# Antibody variants against a DUF1641 domain-containing protein

The antibody Fv covers a mostly helical surface of its target, a DUF1641 domain-containing protein from Enterobacterales. The patch starts at the N-terminal tip and mixes hydrophobic side chains with acidic ones.

Target sequence: MAAHDIEKMWENLLKEDIGSRVQIIQEIHELILAGEIEVAKGMLRTLIKVTCGYPAISDEVGRNSKSIMRMLSPDVDPGVKAFMAVVRAAERQSEKAAAQAKIH

Starting antibody: VH: QVQLVQSGAEVKKPGSSVKVSCKASGYTFVLYFIEWVRQAPGQGLEWMGIIDPKSGKTDYNQRFKGRVTITADESTSTAYMELSSLRSEDTAVYYCARYSPVDLALGQLWGQGTLVTVSS VL: DIVMTQTPLSLSVTPGQPASISCRSSQSLVDSKGRTYLHWYLQKPGQSPQLLIYEASKRSSGVPDRFSGSGSGTDFTLKISRVEAEDVGVYYCMQDFSSTHTFGQGTKLEIK

Structure prediction before any mutation:
Amino acid sequence: MAAHDIEKMWENLLKEDIGSRVQIIQEIHELILAGEIEVAKGMLRTLIKVTCGYPAISDEVGRNSKSIMRMLSPDVDPGVKAFMAVVRAAERQSEKAAAQAKIH
Amino acid sequence: QVQLVQSGAEVKKPGSSVKVSCKASGYTFVLYFIEWVRQAPGQGLEWMGIIDPKSGKTDYNQRFKGRVTITADESTSTAYMELSSLRSEDTAVYYCARYSPVDLALGQLWGQGTLVTVSS
Amino acid sequence: DIVMTQTPLSLSVTPGQPASISCRSSQSLVDSKGRTYLHWYLQKPGQSPQLLIYEASKRSSGVPDRFSGSGSGTDFTLKISRVEAEDVGVYYCMQDFSSTHTFGQGTKLEIK
Repeated sequence: MAAHDIEKMWENLLKEDIGSRVQIIQEIHELILAGEIEVAKGMLRTLIKVTCGYPAISDEVGRNSKSIMRMLSPDVDPGVKAFMAVVRAAERQSEKAAAQAKIH
Repeated sequence: QVQLVQSGAEVKKPGSSVKVSCKASGYTFVLYFIEWVRQAPGQGLEWMGIIDPKSGKTDYNQRFKGRVTITADESTSTAYMELSSLRSEDTAVYYCARYSPVDLALGQLWGQGTLVTVSS
Repeated sequence: DIVMTQTPLSLSVTPGQPASISCRSSQSLVDSKGRTYLHWYLQKPGQSPQLLIYEASKRSSGVPDRFSGSGSGTDFTLKISRVEAEDVGVYYCMQDFSSTHTFGQGTKLEIK
């Protein structure tokens, strides 16, 4: 499996499997607690890109999409409050999707 | 503690099979792929194959065509590599390694290695 | 399969001096978006391999900045600006551009 195909398989999993979105959020939380912030950003960028999109996060946290993208860029050190607001917004979006899936 | 712990060293006869286990802990097993790499004594690294634990999909190095089977058990967070029809040149240290599709999580998580010795 | 050729296969360096290792692939490792699928691993004596550089030039977490990677297409270079005793081991380039991942033969670095 080529790296590009593996990335595509992973992105499709997040799009199609709501349970996997919840698992990736849990992984992001563990990465943050372990101090692996750059890895957490990478996972968060991919989750946002392939699920709710940056506009949904922008509306929830009150920051424009460009600012959020910059905050999550490699080697950018964001303020803790701003970063965690984005993490929580992504979590709420995944929880909404999971709740809607159970309703049918 | 994020780790991959492999099964212990094995001594096998030519023509037999070996199955090496790789137990993951401290991370979400199905979010990452597992690849297998071997190293004969004094030699370089040789890629054997890869598995997606979520789907069970695999891909193998054609040099091992038909002799390697890689599996994963989501319920135990364990990957397995089975090599059949063993030959003396299969004597090597066998590694499992976590493979990530996310750039920065191309992580540094390797098992400790499992020595498999094939001798008559 | 993509063949990865490393030169030199062995390198003996005086401490504090620079070192340079070359890796050449039998085909381009760069996709249409400019992403490069070339990685460098270090295997220290008695240890499992560890990721050193990914995507040709990006340092893995905790890797000192005396290590740098460069190159594009089929020609790649790993440089150590000042070799230290802890840098001893075998360096491997690896590609995951194709479905069969492949390693170079390895370059053994020793302290002279």

Numbering runs sequentially along each chain rather than following an antibody scheme. All structures and binding outcomes here are computed predictions, not measurements. Each mutant is compared with the baseline, the best design so far.

## 1. Light-chain R35N

Arg35, in CDR-L1, forms a salt bridge with target Glu7. With asparagine, predicted affinity is about the same, so the starting design remains the baseline. Asn35 has no lasting contact, suggesting that the bridge contributes little overall.

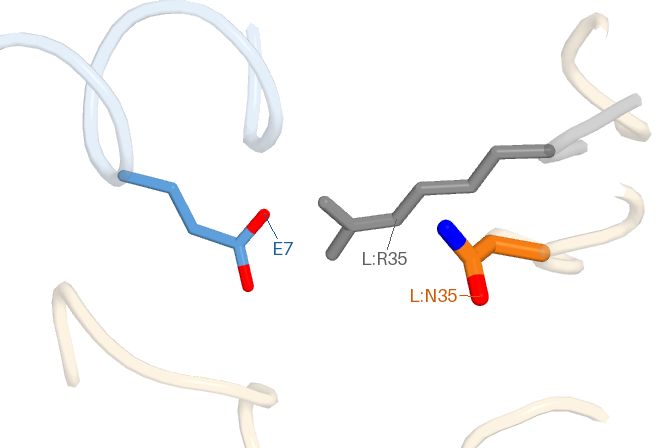
Light-chain R35N near target Glu7, with the old side chain gray, the new one orange and target residues blue. Only one of the repeated predictions is pictured each time, with dashes for its possible hydrogen bonds; a bond that most other predictions lack is treated as absent in the text.

## 2. Light-chain D96W

Asp96, in CDR-L3, rests against target Ala3, and their backbones share a hydrogen bond. Tryptophan brings no clear predicted gain or loss, and Asp96 stays. Trp96 contacts target Ala3 and Ile6 and bonds to the Met1 backbone, but the Ala3 bond disappears, so the effects may cancel.

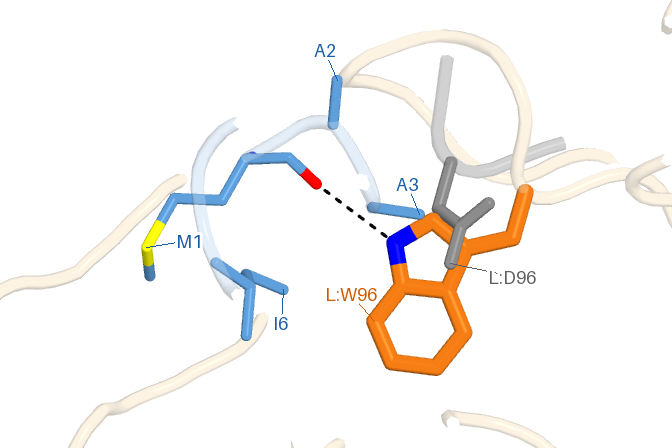
Light-chain D96W with target Met1, Ala2, Ala3 and Ile6.

## 3. Heavy-chain D52Q

Asp52, in CDR-H2, lies against target Met9. The glutamine mutant is expected to be a much stronger binder and becomes the baseline. Gln52 still touches Met9, while heavy-chain Leu106 gains contact with target Glu38. The contacts hardly explain so large an effect, though a longer, neutral side chain may be easier to bury beside methionine than a charged one.

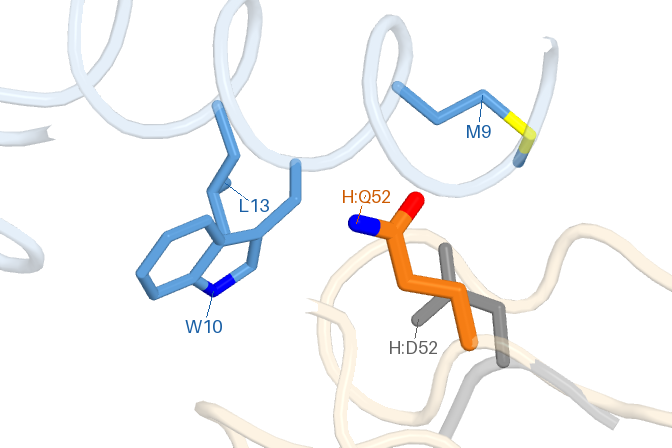
Heavy-chain D52Q with target Met9, Trp10 and Leu13.

## 4. Light-chain D96N

Asp96, which touches target Ala3 and bonds to its backbone, now becomes asparagine. Predicted affinity holds level, and the change is dropped. Asn96 keeps both interactions, which apparently need no negative charge.

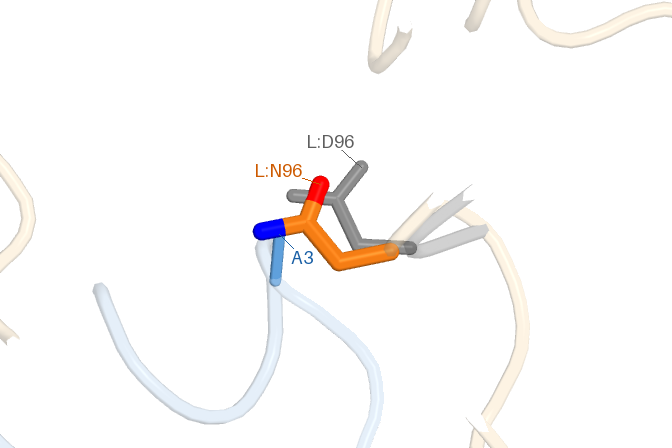
Light-chain D96N beside target Ala3.

## 5. Heavy-chain D103L

Asp103, in CDR-H3, has no consistent contact with the target. Predicted affinity rises with leucine, and the change joins D52Q in the baseline. Leu103 reaches target Met43, so a nonpolar side chain probably suits this patch better. Contacts also shift at heavy-chain Thr28, Leu31 and Pro101 and may contribute.

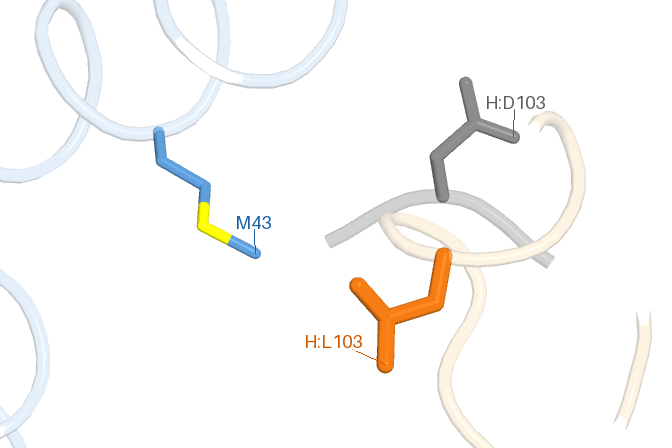
Heavy-chain D103L near target Met43, with the old binder overlaid on the new pose.

## 6. Heavy-chain L106Y

Leu106, in CDR-H3, now sits against target Leu31, Glu36 and Val39. Tyrosine gives a predicted loss and is set aside. Tyr106 keeps the two hydrophobic partners but loses Glu36, and heavy-chain Pro101 leaves target Glu7. The bulky ring may displace the loop.

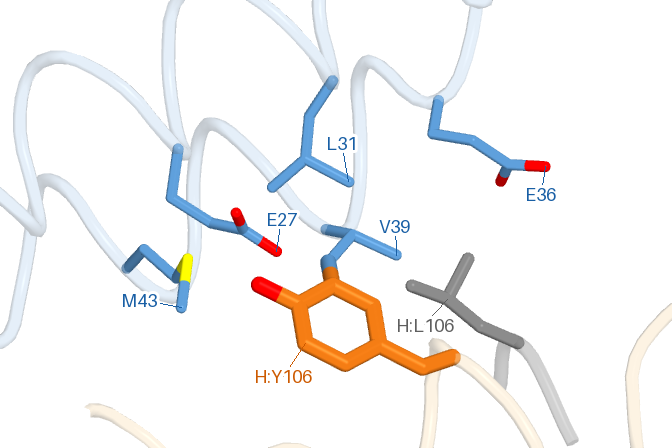
Heavy-chain L106Y with target Glu27, Leu31, Glu36, Val39 and Met43.

## 7. Heavy-chain T58I

Thr58, in CDR-H2, only grazes target Met1. The isoleucine mutant is expected to bind about as well, so the baseline stands. Ile58 is similarly peripheral, probably leaving its extra hydrophobic surface unused.

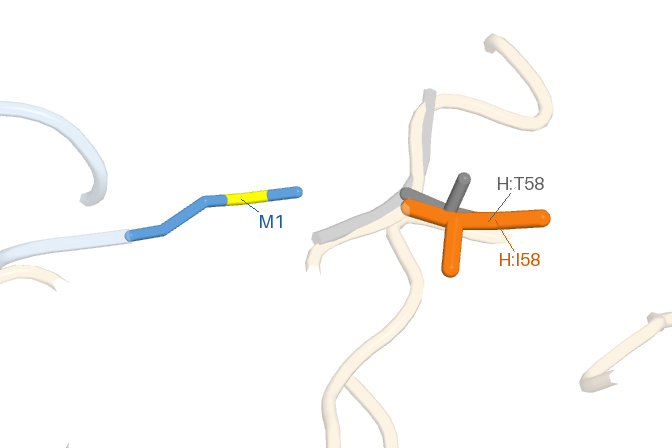
Heavy-chain T58I near target Met1.

## 8. Heavy-chain P101V

Pro101, in CDR-H3, contacts target Ala3, Ile6 and Glu7. Valine leaves predicted affinity essentially unchanged, and proline stays. Val101 merely brushes Ala3 and Glu7, which suggests that close contact with them is dispensable at this position.

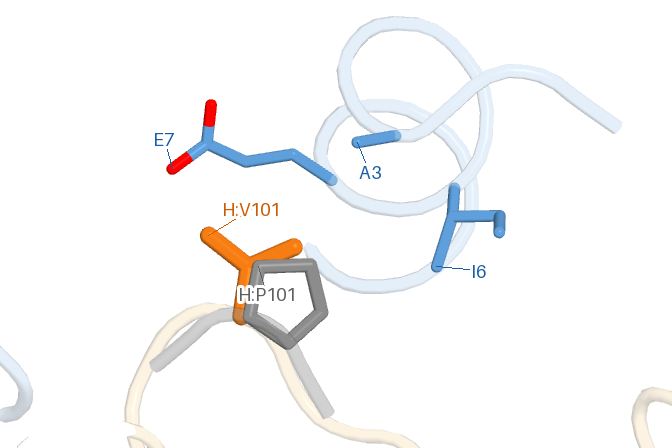
Heavy-chain P101V with target Ala3, Ile6 and Glu7.

## 9. Heavy-chain Q52M

Gln52 leans on target Met9. Methionine makes no appreciable difference to predicted affinity and is not adopted. Met52 touches both Met9 and Leu13 of the target. Like glutamine it is long, flexible and uncharged, and those features may matter more than the amide.

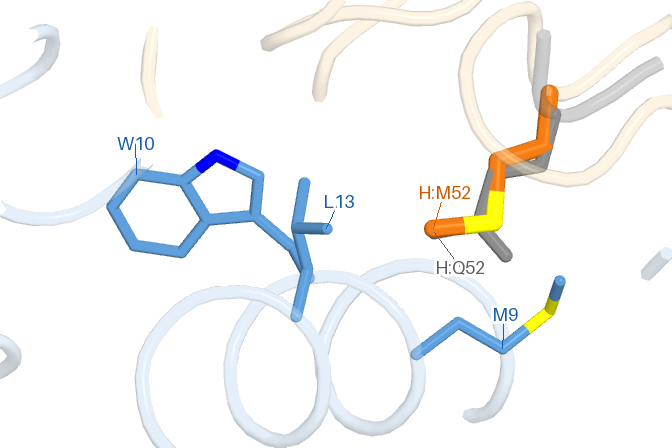
Heavy-chain Q52M with target Met9, Trp10 and Leu13.

## 10. Heavy-chain Q52L

The same Gln52, next to target Met9, becomes leucine. This mutant is expected to be a weaker binder, so glutamine remains. Leu52 still meets Met9, but heavy-chain Leu31 loses contact with target Glu27. Neutrality alone seems insufficient: leucine, like aspartate, is shorter and branches earlier than glutamine, which may spoil the fit.

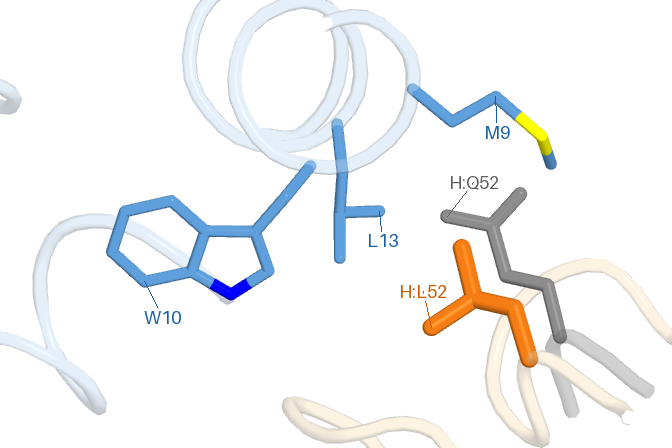
Heavy-chain Q52L with target Met9, Trp10 and Leu13.

## 11. Heavy-chain L31K

Heavy-chain Leu31, in CDR-H1, nestles among target Ser20, Gln23, Ile24 and Glu27, and its backbone hydrogen-bonds to Trp10. Predicted affinity falls sharply with lysine, and the baseline is kept. Lys31 retains only the Ser20 contact, and neighbouring heavy-chain Tyr32 loses target Met43. Despite the acid nearby, this site probably favors a nonpolar side chain over a charge that is costly to bury.

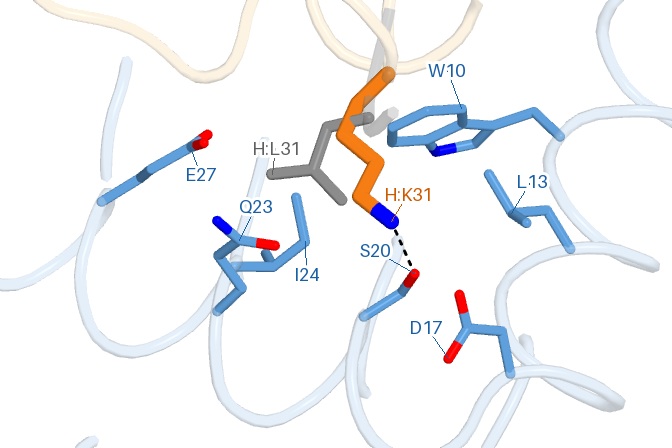
Heavy-chain L31K with target Trp10, Leu13, Asp17, Ser20, Gln23, Ile24 and Glu27.

## 12. Heavy-chain L106P

Leu106, which contacts target Leu31, Glu36 and Val39, becomes proline. The result is a predicted gain, carried forward with D52Q and D103L. Pro106 itself has no persistent target contact. Heavy-chain Leu31 and Pro101 now rest against target Trp10, and heavy-chain Thr28 regains a hydrogen bond to target Glu27. In exchange, heavy-chain Leu31 loses its backbone bond to Trp10 and its contacts with target Ser20 and Gln23. Compact, rigid proline may shape the loop into a better fit than leucine or tyrosine allows.

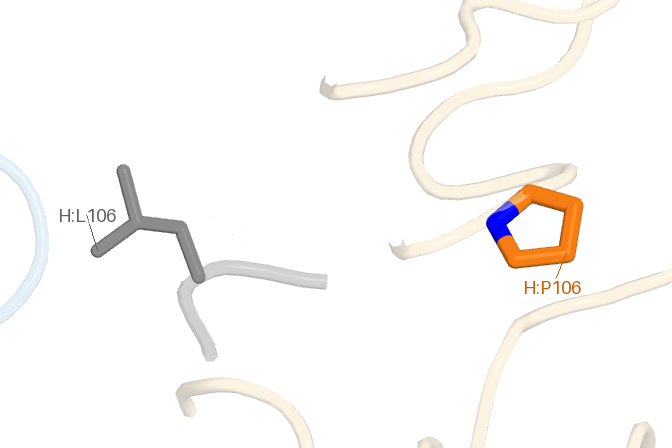
Heavy-chain L106P, with the old binder overlaid on the new pose and no target residue near enough to draw.

## 13. Light-chain S99A

Ser99, in CDR-L3, shares a backbone hydrogen bond with target Met1. Predicted affinity is steady with alanine, so serine stays. Ala99 preserves the bond, suggesting that the hydroxyl is unnecessary.

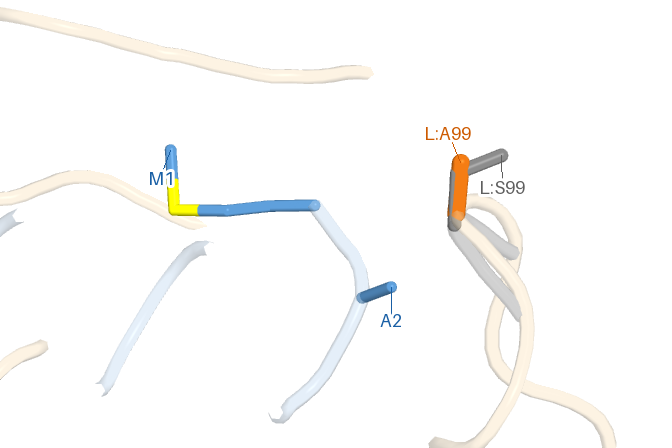
Light-chain S99A with target Met1 and Ala2.

## 14. Heavy-chain L104E

Leu104, in CDR-H3, lies along target Glu7. With glutamate, predicted affinity falls, and the change is discarded. Glu104 makes no stable contact, heavy-chain Gln52 loses a hydrogen bond to the target Met9 backbone, and heavy-chain Leu103 loses target Val39. Repulsion between the two glutamates is a likely cause.

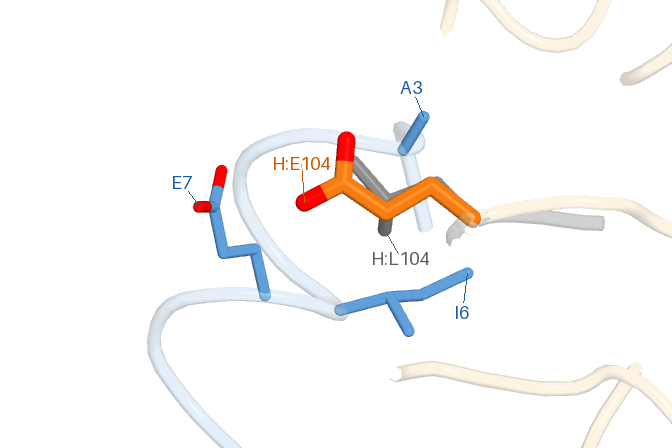
Heavy-chain L104E with target Ala3, Ile6 and Glu7.

## 15. Heavy-chain S55K

Ser55, in CDR-H2, makes glancing contact with target Met9. The lysine mutant is expected to be neither a stronger nor a weaker binder, leaving the baseline in place. Lys55 only skims target Leu13, probably too lightly to matter.

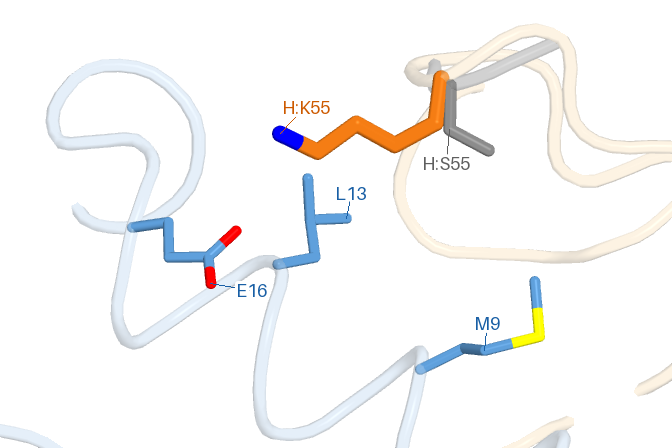
Heavy-chain S55K with target Met9, Leu13 and Glu16.

## The best design

The best design carries heavy-chain D52Q, D103L and L106P. It is expected to be a much stronger binder than the start, and its interface is modelled with confidence.

Final antibody: VH: QVQLVQSGAEVKKPGSSVKVSCKASGYTFVLYFIEWVRQAPGQGLEWMGIIQPKSGKTDYNQRFKGRVTITADESTSTAYMELSSLRSEDTAVYYCARYSPVLLAPGQLWGQGTLVTVSS VL: DIVMTQTPLSLSVTPGQPASISCRSSQSLVDSKGRTYLHWYLQKPGQSPQLLIYEASKRSSGVPDRFSGSGSGTDFTLKISRVEAEDVGVYYCMQDFSSTHTFGQGTKLEIK

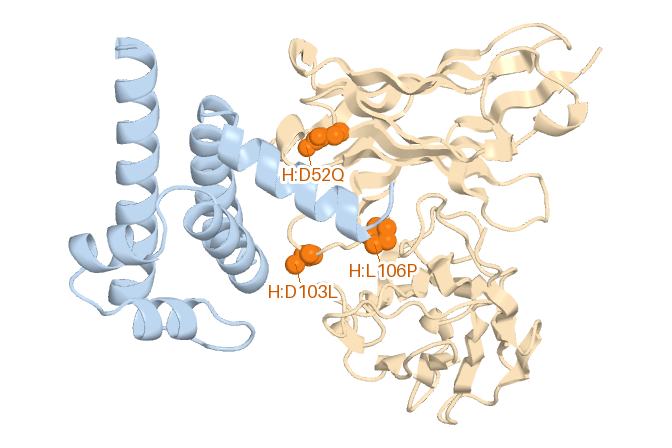
The whole final complex, with the target pale blue, the binder pale orange and the side chains changed by heavy-chain D52Q, D103L and L106P as orange spheres.

## What this target wants from a binder

The heavy chain carries most of the modelled interface. Its Thr28 and Tyr32 hydrogen-bond to target Glu27, its Leu31 and Pro101 meet target Trp10, and its Phe33 covers target Met1, Ile6 and Met9. Heavy-chain Asp59 and light-chain Asp96, Ser99 and His101 hold the target's N-terminal backbone. Many of these positions are never varied, so their importance is inferred from structure alone.

In the heavy chain, the predictions favor leucine at 31 and a long, flexible, neutral residue such as glutamine or methionine at 52. In CDR-H3 they favor nonpolar leucine over acids at 103 and 104, and proline at 106, probably for loop shape. They argue against lysine at 31, aspartate or leucine at 52, and tyrosine at 106.

The changes tried at light-chain 35, 96 and 99 and heavy-chain 55, 58 and 101 are tolerated without a predicted gain. Overall, the predictions favor uncharged, well-fitting side chains where the heavy-chain loops meet the target's hydrophobic patches, with no acid facing target Glu7.